The surface covered by this 72-residue helical minibinder was a patch of strands, helix and loops, with hydrophobic side chains lying among charged ones. It belonged to the target, a putative Se/S carrier protein-like domain-containing protein. All structures and outcomes below were computed, and none was checked in the laboratory.

Target sequence: MRRKRQYIVLSFASTARAMGWEKECAARGIPGRLIPLPSEITAGCGLGWRMPPEDWQAWQSQLNDAGYDAATPVEQ

Starting binder: SSSVEEDIEEILEDFYEYVERNPDEAAIEMLEKVFERYVEEPARKDKELYEKSKKRLEDIEKEVMERKRKKQ

Predicted complex (target, then binder):
């Protein structure tokens, strides 16, 4: 049984961009994974990147701001 | 804490719900990449778990193809 946790979910304009984001994160060891986009988030594609908020804060300045459309706090 | 098997089941269930709502070729490609990224490596040394997960993937893909056919 899992308790809910806070996350940041990135949304993307296309599946290709979401997949490219995941590949870059995997290559650099950035924590997170692809998820189906939560229903409360509208985007150009149905893939999101979910990561812990502390990792988002630590990595944000090193990530390509043009590589995603929005970052949304969620609880899952 | 979660086991590897529970994590894999959660991932496959999450994406099954998505592809059920969006049954097209792009969803199949996405599901296969998700399987490659998140299922194959964790299950690589557990043949029974890998085969169970692969069968689940195949069942999901079959359902997606059926729903795609109905949309035509």
């Amino acid at each position: 049984m899992r308790r809910k946790r806070q996350y940041i979910v990135l949304s993307f304009a296309s599946t290709a961009r979401a997949m490219g984001w995941e590949k870059e994160c995997a290559a650099r060891g950035i924590p997170g994974r692809l998820i189906p986009l939560p229903s409360e988030i509208t985007a150009g594609c149905g893939l999101g990147w979910r990561m812990p908020p502390e990792d988002w804060q630590a990595w944000q300045s090193q990530l390509n701001d043009a590589g995603y459309d929005a970052a949304t706090p969620v609880e899952q | 804490s979660s086991s590897v098997e529970e994590d894999i089941e959660e991932i496959l269930e999450d994406f099954y719900e998505y592809v059920e709502r969006n049954p097209d070729e792009a969803a199949i490609e996405m599901l296969e990449k998700v399987f490659e990224r998140y299922v194959e490596e964790p299950a690589r040394k557990d043949k029974e778990l890998y085969e169970k997960s692969k069968k689940r993937l195949e069942d999901i893909e079959k359902e997606v193809m059926e729903r795609k056919r109905k949309k035509q």

Each candidate was made by mutating the reference, meaning the best binder so far, and was then compared with it.

## Candidate 1: E10R/F15I/R37A

Carrying E10R/F15I/R37A, the binder was predicted to bind less well than the reference. Binder E10 and R37 had formed salt bridges with target R2 and E22, while binder F15 had rested on target L34, I35 and P36. The mutations reversed one charge, removed another and replaced an aromatic ring. The candidate could not be placed reliably, and no single mutation could be blamed.

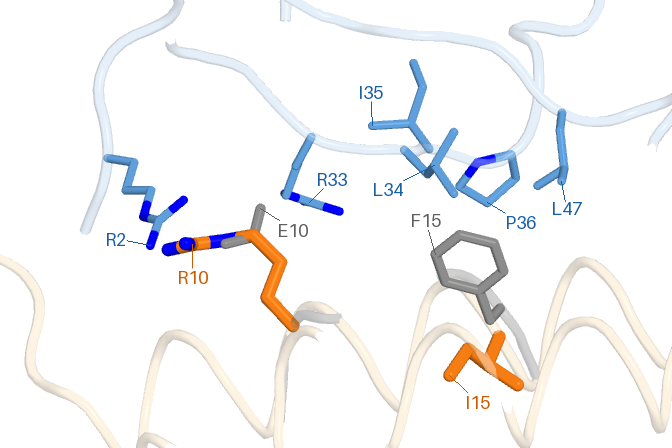
F15I and E10R overlaid on the reference pose near target R2 and L34 to P36, with old side chains gray, new ones orange and target residues blue. Throughout, dashed lines are the polar contacts of just the one model drawn; the text follows the consensus of the predictions, so the two can differ.

## Candidate 2: I11M/F15Q

The entry for I11M/F15Q was a predicted regression from the reference. Binder I11 had lain against target R33, and methionine made that side chain more flexible. Glutamine put a polar amide where F15 had met hydrophobic target residues. Either could have loosened the fit, but the binding geometry was too uncertain to tell.

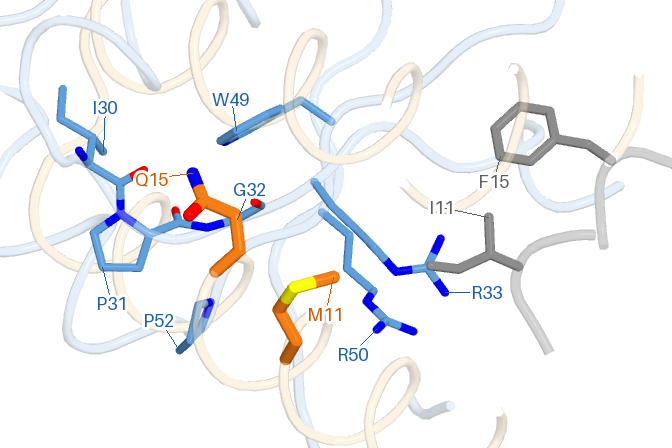
F15Q and I11M overlaid on the reference pose, with target R33, W49 and R50.

## Candidate 3: E10P

Against the reference, E10P likely tied on binding. The salt bridge to target R2 disappeared, and the proline residue made a backbone hydrogen bond to target R33. The binder shifted, bringing its M30 against target G46 and its R37 against target M19. These gains may have offset the loss, so the E10 salt bridge appeared replaceable. The reference was retained.

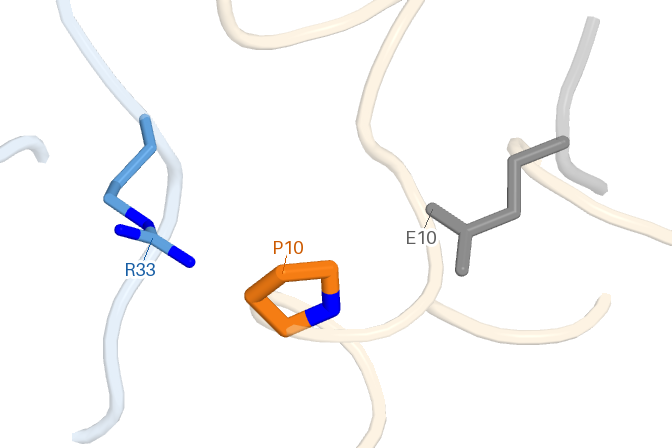
E10P beside target R33, with the old binder overlaid on the new pose.

## Candidate 4: I11V/F15M/Y38L

The model suggested that I11V/F15M/Y38L left affinity lower than before. Binder Y38 had lain against target R33 and L34 and hydrogen-bonded to the L34 backbone, which a leucine side chain cannot do. The other mutations shortened I11 and removed the F15 ring. No dependable pose emerged, suggesting that hydrophobicity alone was not enough across these three positions.

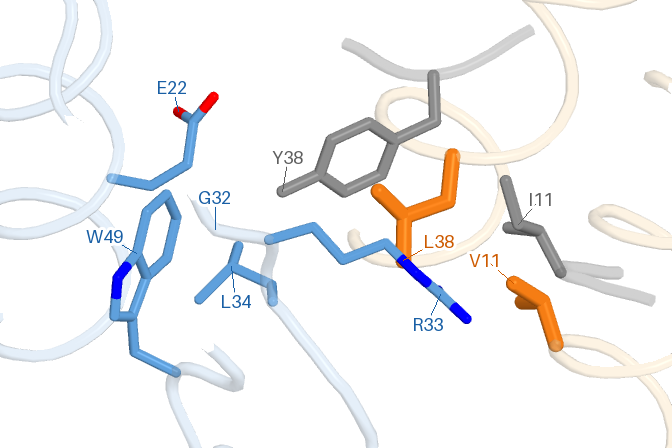
Y38L and I11V with target E22, R33, L34 and W49.

## Candidate 5: E10N/D14F/F15Y

The takeaway for E10N/D14F/F15Y was that predicted binding deteriorated. Binder D14 had paired with target R33 and touched target P36. Replacing it along with E10 removed two acids facing target arginines, while F15Y added a hydroxyl near a hydrophobic patch. Lost charge pairing was a plausible cause, though the model found no clear placement to support it.

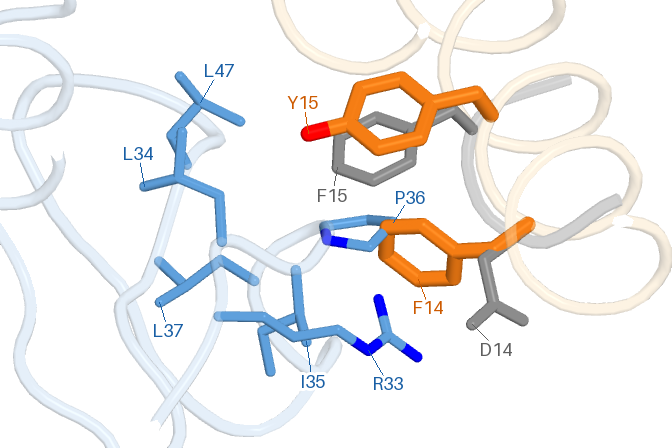
D14F and F15Y overlaid on the reference pose, with target R33 to L37 and L47.

## Candidate 6: M30K

With M30K, the binder was predicted to bind better than the reference. Binder M30, in the second helix, had touched target L47. Lysine kept that contact, added one with target G46 and hydrogen-bonded to the backbone of target C45. Its long carbon chain and amine tip seemed suited to a hydrophobic spot bordered by accessible backbone.

Elsewhere, binder R21 gained a hydrogen bond to the target L37 backbone and a contact with target S39. Binder K33 reached target T15, while binder F15 left target I35. This candidate became the reference.

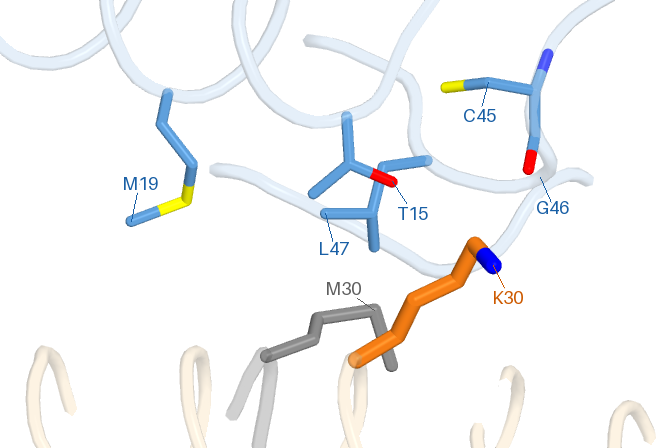
M30K with target T15, M19, C45, G46 and L47.

## Candidate 7: R21Y/Y38V

R21Y/Y38V entered as a large predicted regression. Both original side chains had hydrogen-bonded to target backbone, R21 at L37 and Y38 at L34. Tyrosine has a different reach from arginine, and valine is short and nonpolar. The candidate had no trustworthy pose, perhaps because two separate anchors were disturbed together.

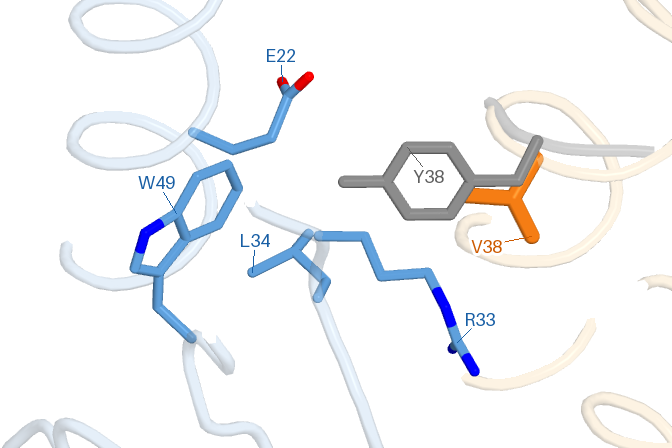
Y38V overlaid on the reference pose, with target E22, R33, L34 and W49.

## Candidate 8: Y18L/R21M/E41R

Set against the reference, Y18L/R21M/E41R likely lost heavily on binding. Binder Y18 had covered target P36 and G46, and R21 had bonded to the target backbone nearby, whereas binder E41 had made no lasting contact. Losing a ring and a hydrogen-bond donor on adjacent helical turns might have mattered most, but the complex could not be modelled with confidence.

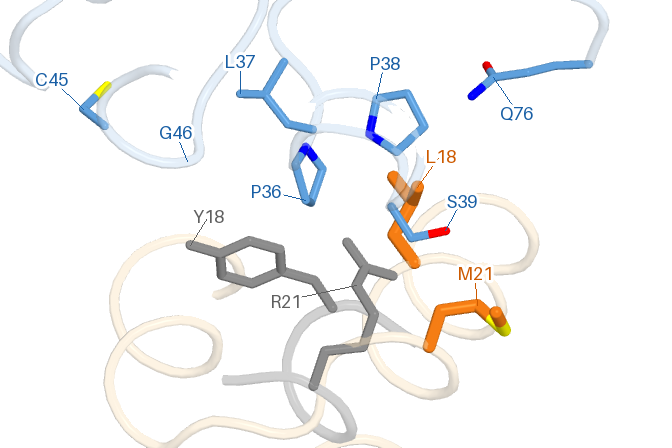
Y18L and R21M with target P36 to S39, C45 and G46.

## Candidate 9: S2M/Y18L/R21M

The model put affinity far lower with S2M/Y18L/R21M. Binder S2, in the N-terminal loop, had had no regular partner on the target, and the pose was again unresolved. Two large losses now shared Y18L/R21M, which cast suspicion on that pair without separating its members.

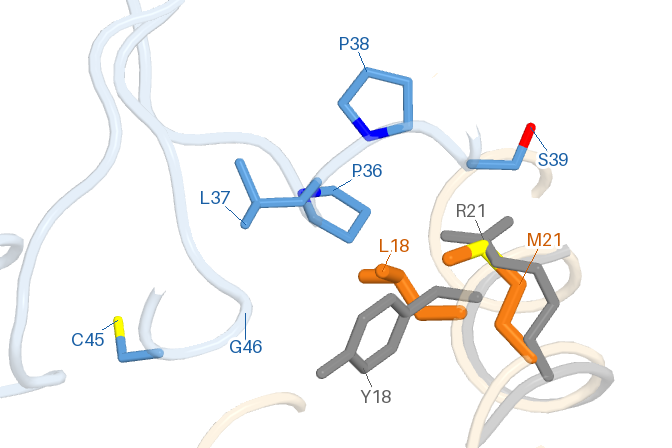
Y18L and R21M overlaid on the reference pose, with target P36 to S39 and G46.

## Candidate 10: S53A

For S53A, the upshot was weaker predicted binding. This position in the binder's third helix made no sustained target contact as serine or as alanine. Binder F15 even regained its contact with target I35, so the contacts did not explain the loss.

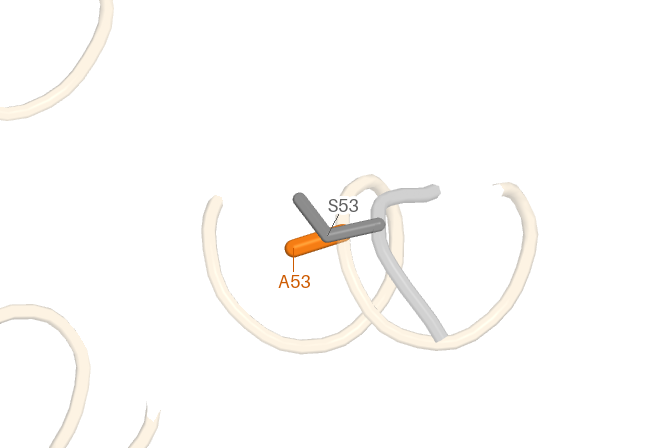
S53A, with no target residue near enough to be drawn.

## Candidate 11: Y18K/R37Y/Y38K

Carrying Y18K/R37Y/Y38K, the binder was severely impaired in predicted binding. The mutations removed the rings that had met target P36 and L34, along with binder R37's salt bridge to target E22. Lysine offers a narrower packing surface than tyrosine, and K38 would bring positive charge near target R33. These remained possible explanations, since no convincing pose was obtained.

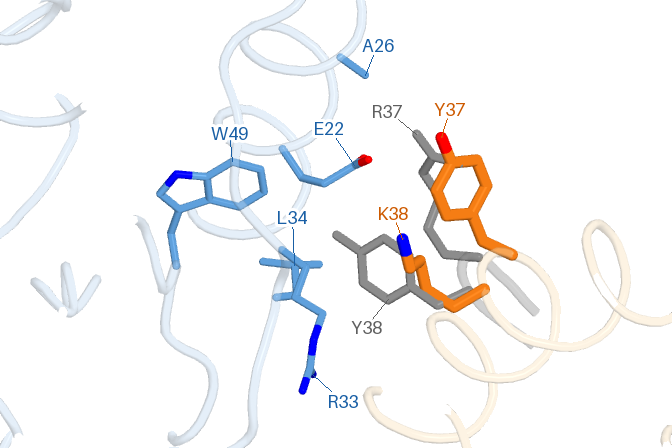
Y38K and R37Y overlaid on the reference pose, with target E22, A26, R33 and L34.

## Candidate 12: Y16E/V34I/E41R

Y16E/V34I/E41R registered as a predicted improvement on the reference. Binder V34 had only grazed target L34 and L47, whereas isoleucine, one carbon larger, settled against target L34, I35, P36 and L47. Neither E16 nor R41 touched the target consistently. Better filling of the hydrophobic patch was the most visible explanation, although V34I was not tried alone.

Binder D14 also gained a salt bridge to target R2, binder L31 met target P36, and binder Y38 hydrogen-bonded to target E22. The binder lost F15's contact with P36, K33's with T15 and K30's bond to C45. All three mutations joined M30K in the new reference.

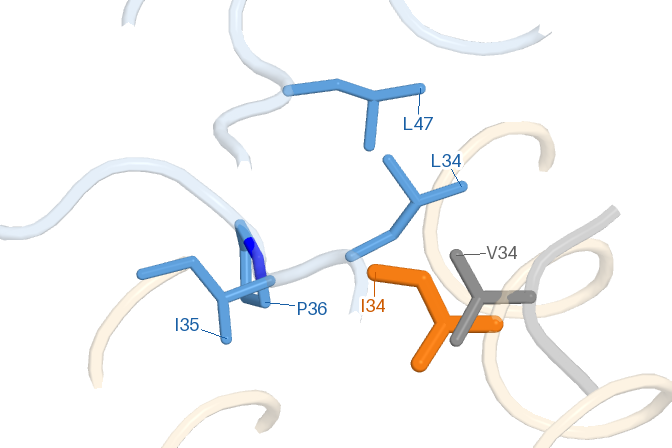
V34I with target L34, I35, P36 and L47.

## Candidate 13: Y18L

Compared with the reference, Y18L likely lost on binding by a wide margin. Leucine still touched target P36, but the binder moved. Its R21 left target S39 and its K33 left target M19, although its Y38 gained packing against target E22. The broad tyrosine side chain may have set the binder's orientation in a way leucine could not.

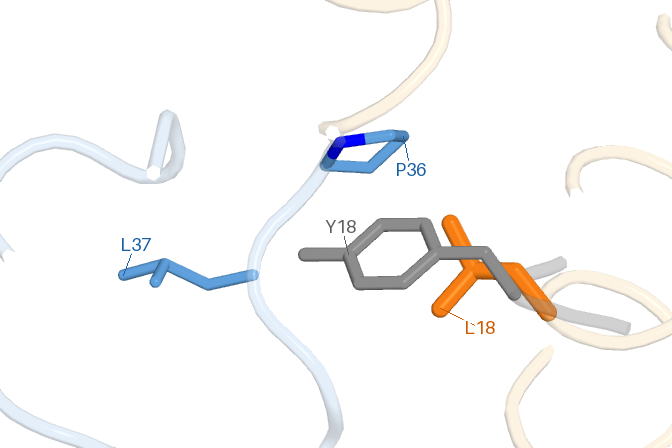
Y18L with target P36 and L37, the old binder overlaid on the new pose.

## Candidate 14: N22L

The model indicated that N22L left affinity much lower than before. Neither residue engaged the target from this loop after the binder's first helix, and only the contact between binder K30 and target G46 was lost. That hardly accounted for the drop. Asparagine often stabilizes turns at helix ends, so it may have supported the binder's own shape.

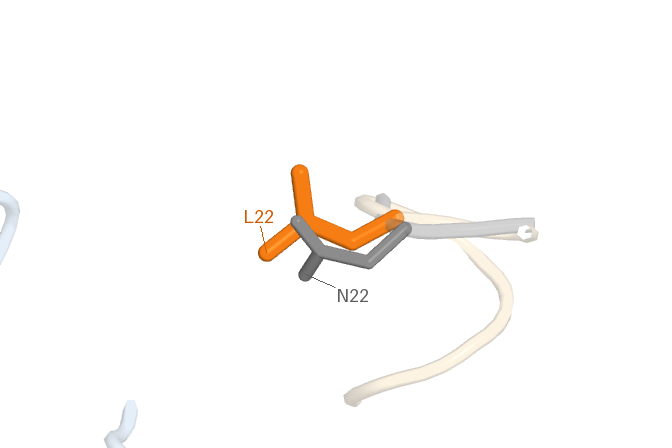
N22L, with no target residue within drawing range.

## Candidate 15: R21M

The verdict on R21M was a sharp fall in predicted binding. Binder R21 had hydrogen-bonded to the target L37 backbone and lain against target S39, while methionine kept neither contact. Methionine is also long and flexible but lacks arginine's hydrogen-bond donors, so this single change pointed to the polar tip as the useful part.

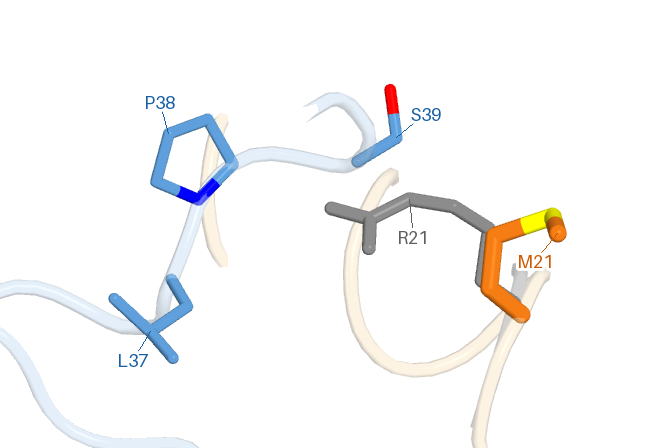
R21M with target L37, P38 and S39.

## Candidate 16: Y18L/R21M

Bearing Y18L/R21M, the binder was expected to bind far less well than the reference. The ring on target P36 and the donor to target L37 were both gone, and no reliable pose remained. Each mutation had been costly alone, and neither rescued the other.

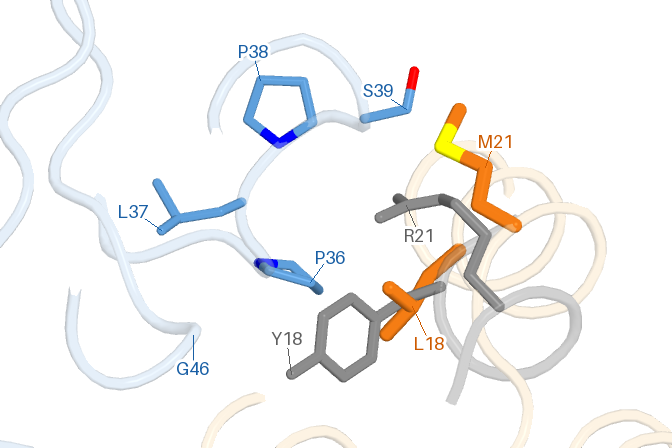
R21M and Y18L with target P36 to S39 and G46.

## Candidate 17: D14P/I34L

The entry for D14P/I34L was a steep predicted regression. At binder position 34, leucine touched the same target residues as isoleucine, and binder F15 regained target P36. Proline at position 14 kept its P36 contact but lost the salt bridges to target R2 and R33, and could also have distorted the helix. D14P was therefore the likelier cause, though it was not isolated.

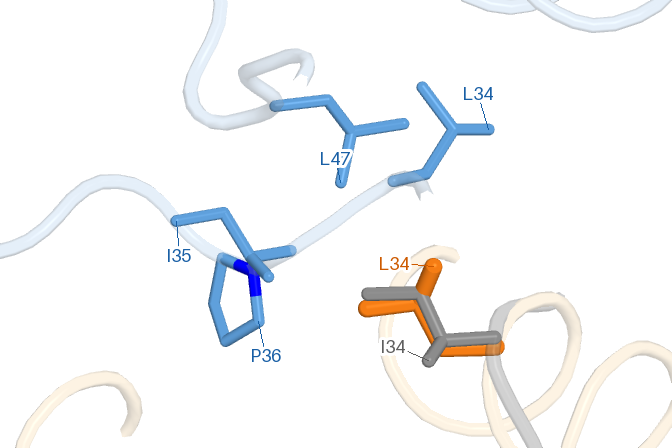
I34L with target L34, I35, P36 and L47.

## Candidate 18: S2M/P42V

Against the reference, S2M/P42V likely won on binding by a large margin. Neither position held a target contact before or after, yet the pose shifted. Binder E6 met target R2, binder E17 met target P36, and binder Y18 moved from P36 to target L47. The D14 salt bridge to target R2 and the R21 contact with target S39 were lost.

Removing a proline from the second helix may have let the binder seat differently, but the contacts did not establish the cause or divide the credit. Both mutations were kept.

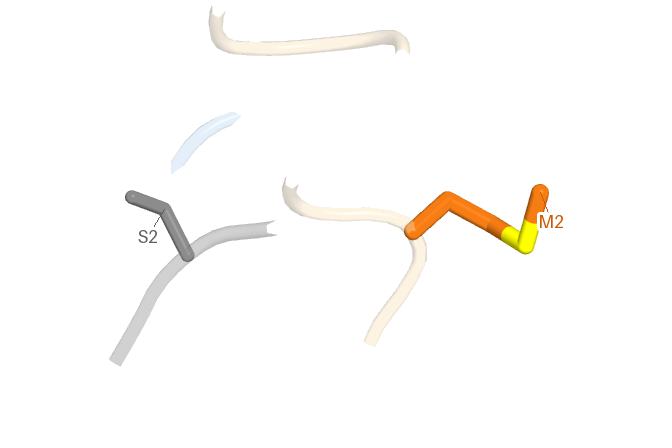
S2M with the old binder overlaid on the new pose and no target residue close enough to show.

## What the target favored

Candidate 18 was the best overall, carrying S2M/Y16E/M30K/V34I/E41R/P42V. It had a confidently modelled interface and was predicted to bind far better than the starting design.

Final binder: SMSVEEDIEEILEDFEEYVERNPDEAAIEKLEKIFERYVERVARKDKELYEKSKKRLEDIEKEVMERKRKKQ

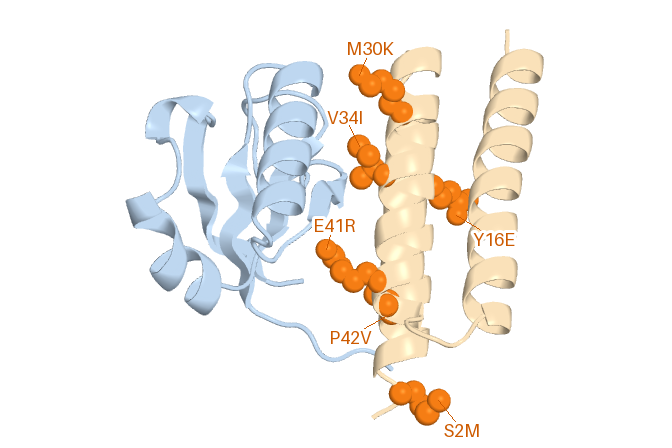
The final complex, with the target pale blue, the binder pale orange and side chains that differ from the start as orange spheres.

The predictions favored a hydrophobic center over target M19, L34 and L47, supplied by binder L31, I34 and F35, with K30 against M19. Two binder tyrosines flanked it. Y18 rested on target L47, while Y38 lay against target E22, R33 and L34 and hydrogen-bonded to E22 and the L34 backbone. Binder F15 had no steady target contact in the final complex, though every candidate that replaced it, always alongside other mutations, had fared worse.

Around this center, the predictions favored complementary charges and hydrogen-bond donors. Binder E10, E13 and D14 paired with the target's R2, R33 and R50 between them, and binder R37 paired with target E22. Binder R21 and R41 reached the target backbone at L37 and G32.

The changes to avoid, according to the model, were leucine at binder position 18, methionine at 21, and combinations that removed Y38 or D14. Positions without target contacts also called for care: N22L and S53A lowered predicted binding, while the largest predicted gain came from a pair of mutations that had no steady contact with the target.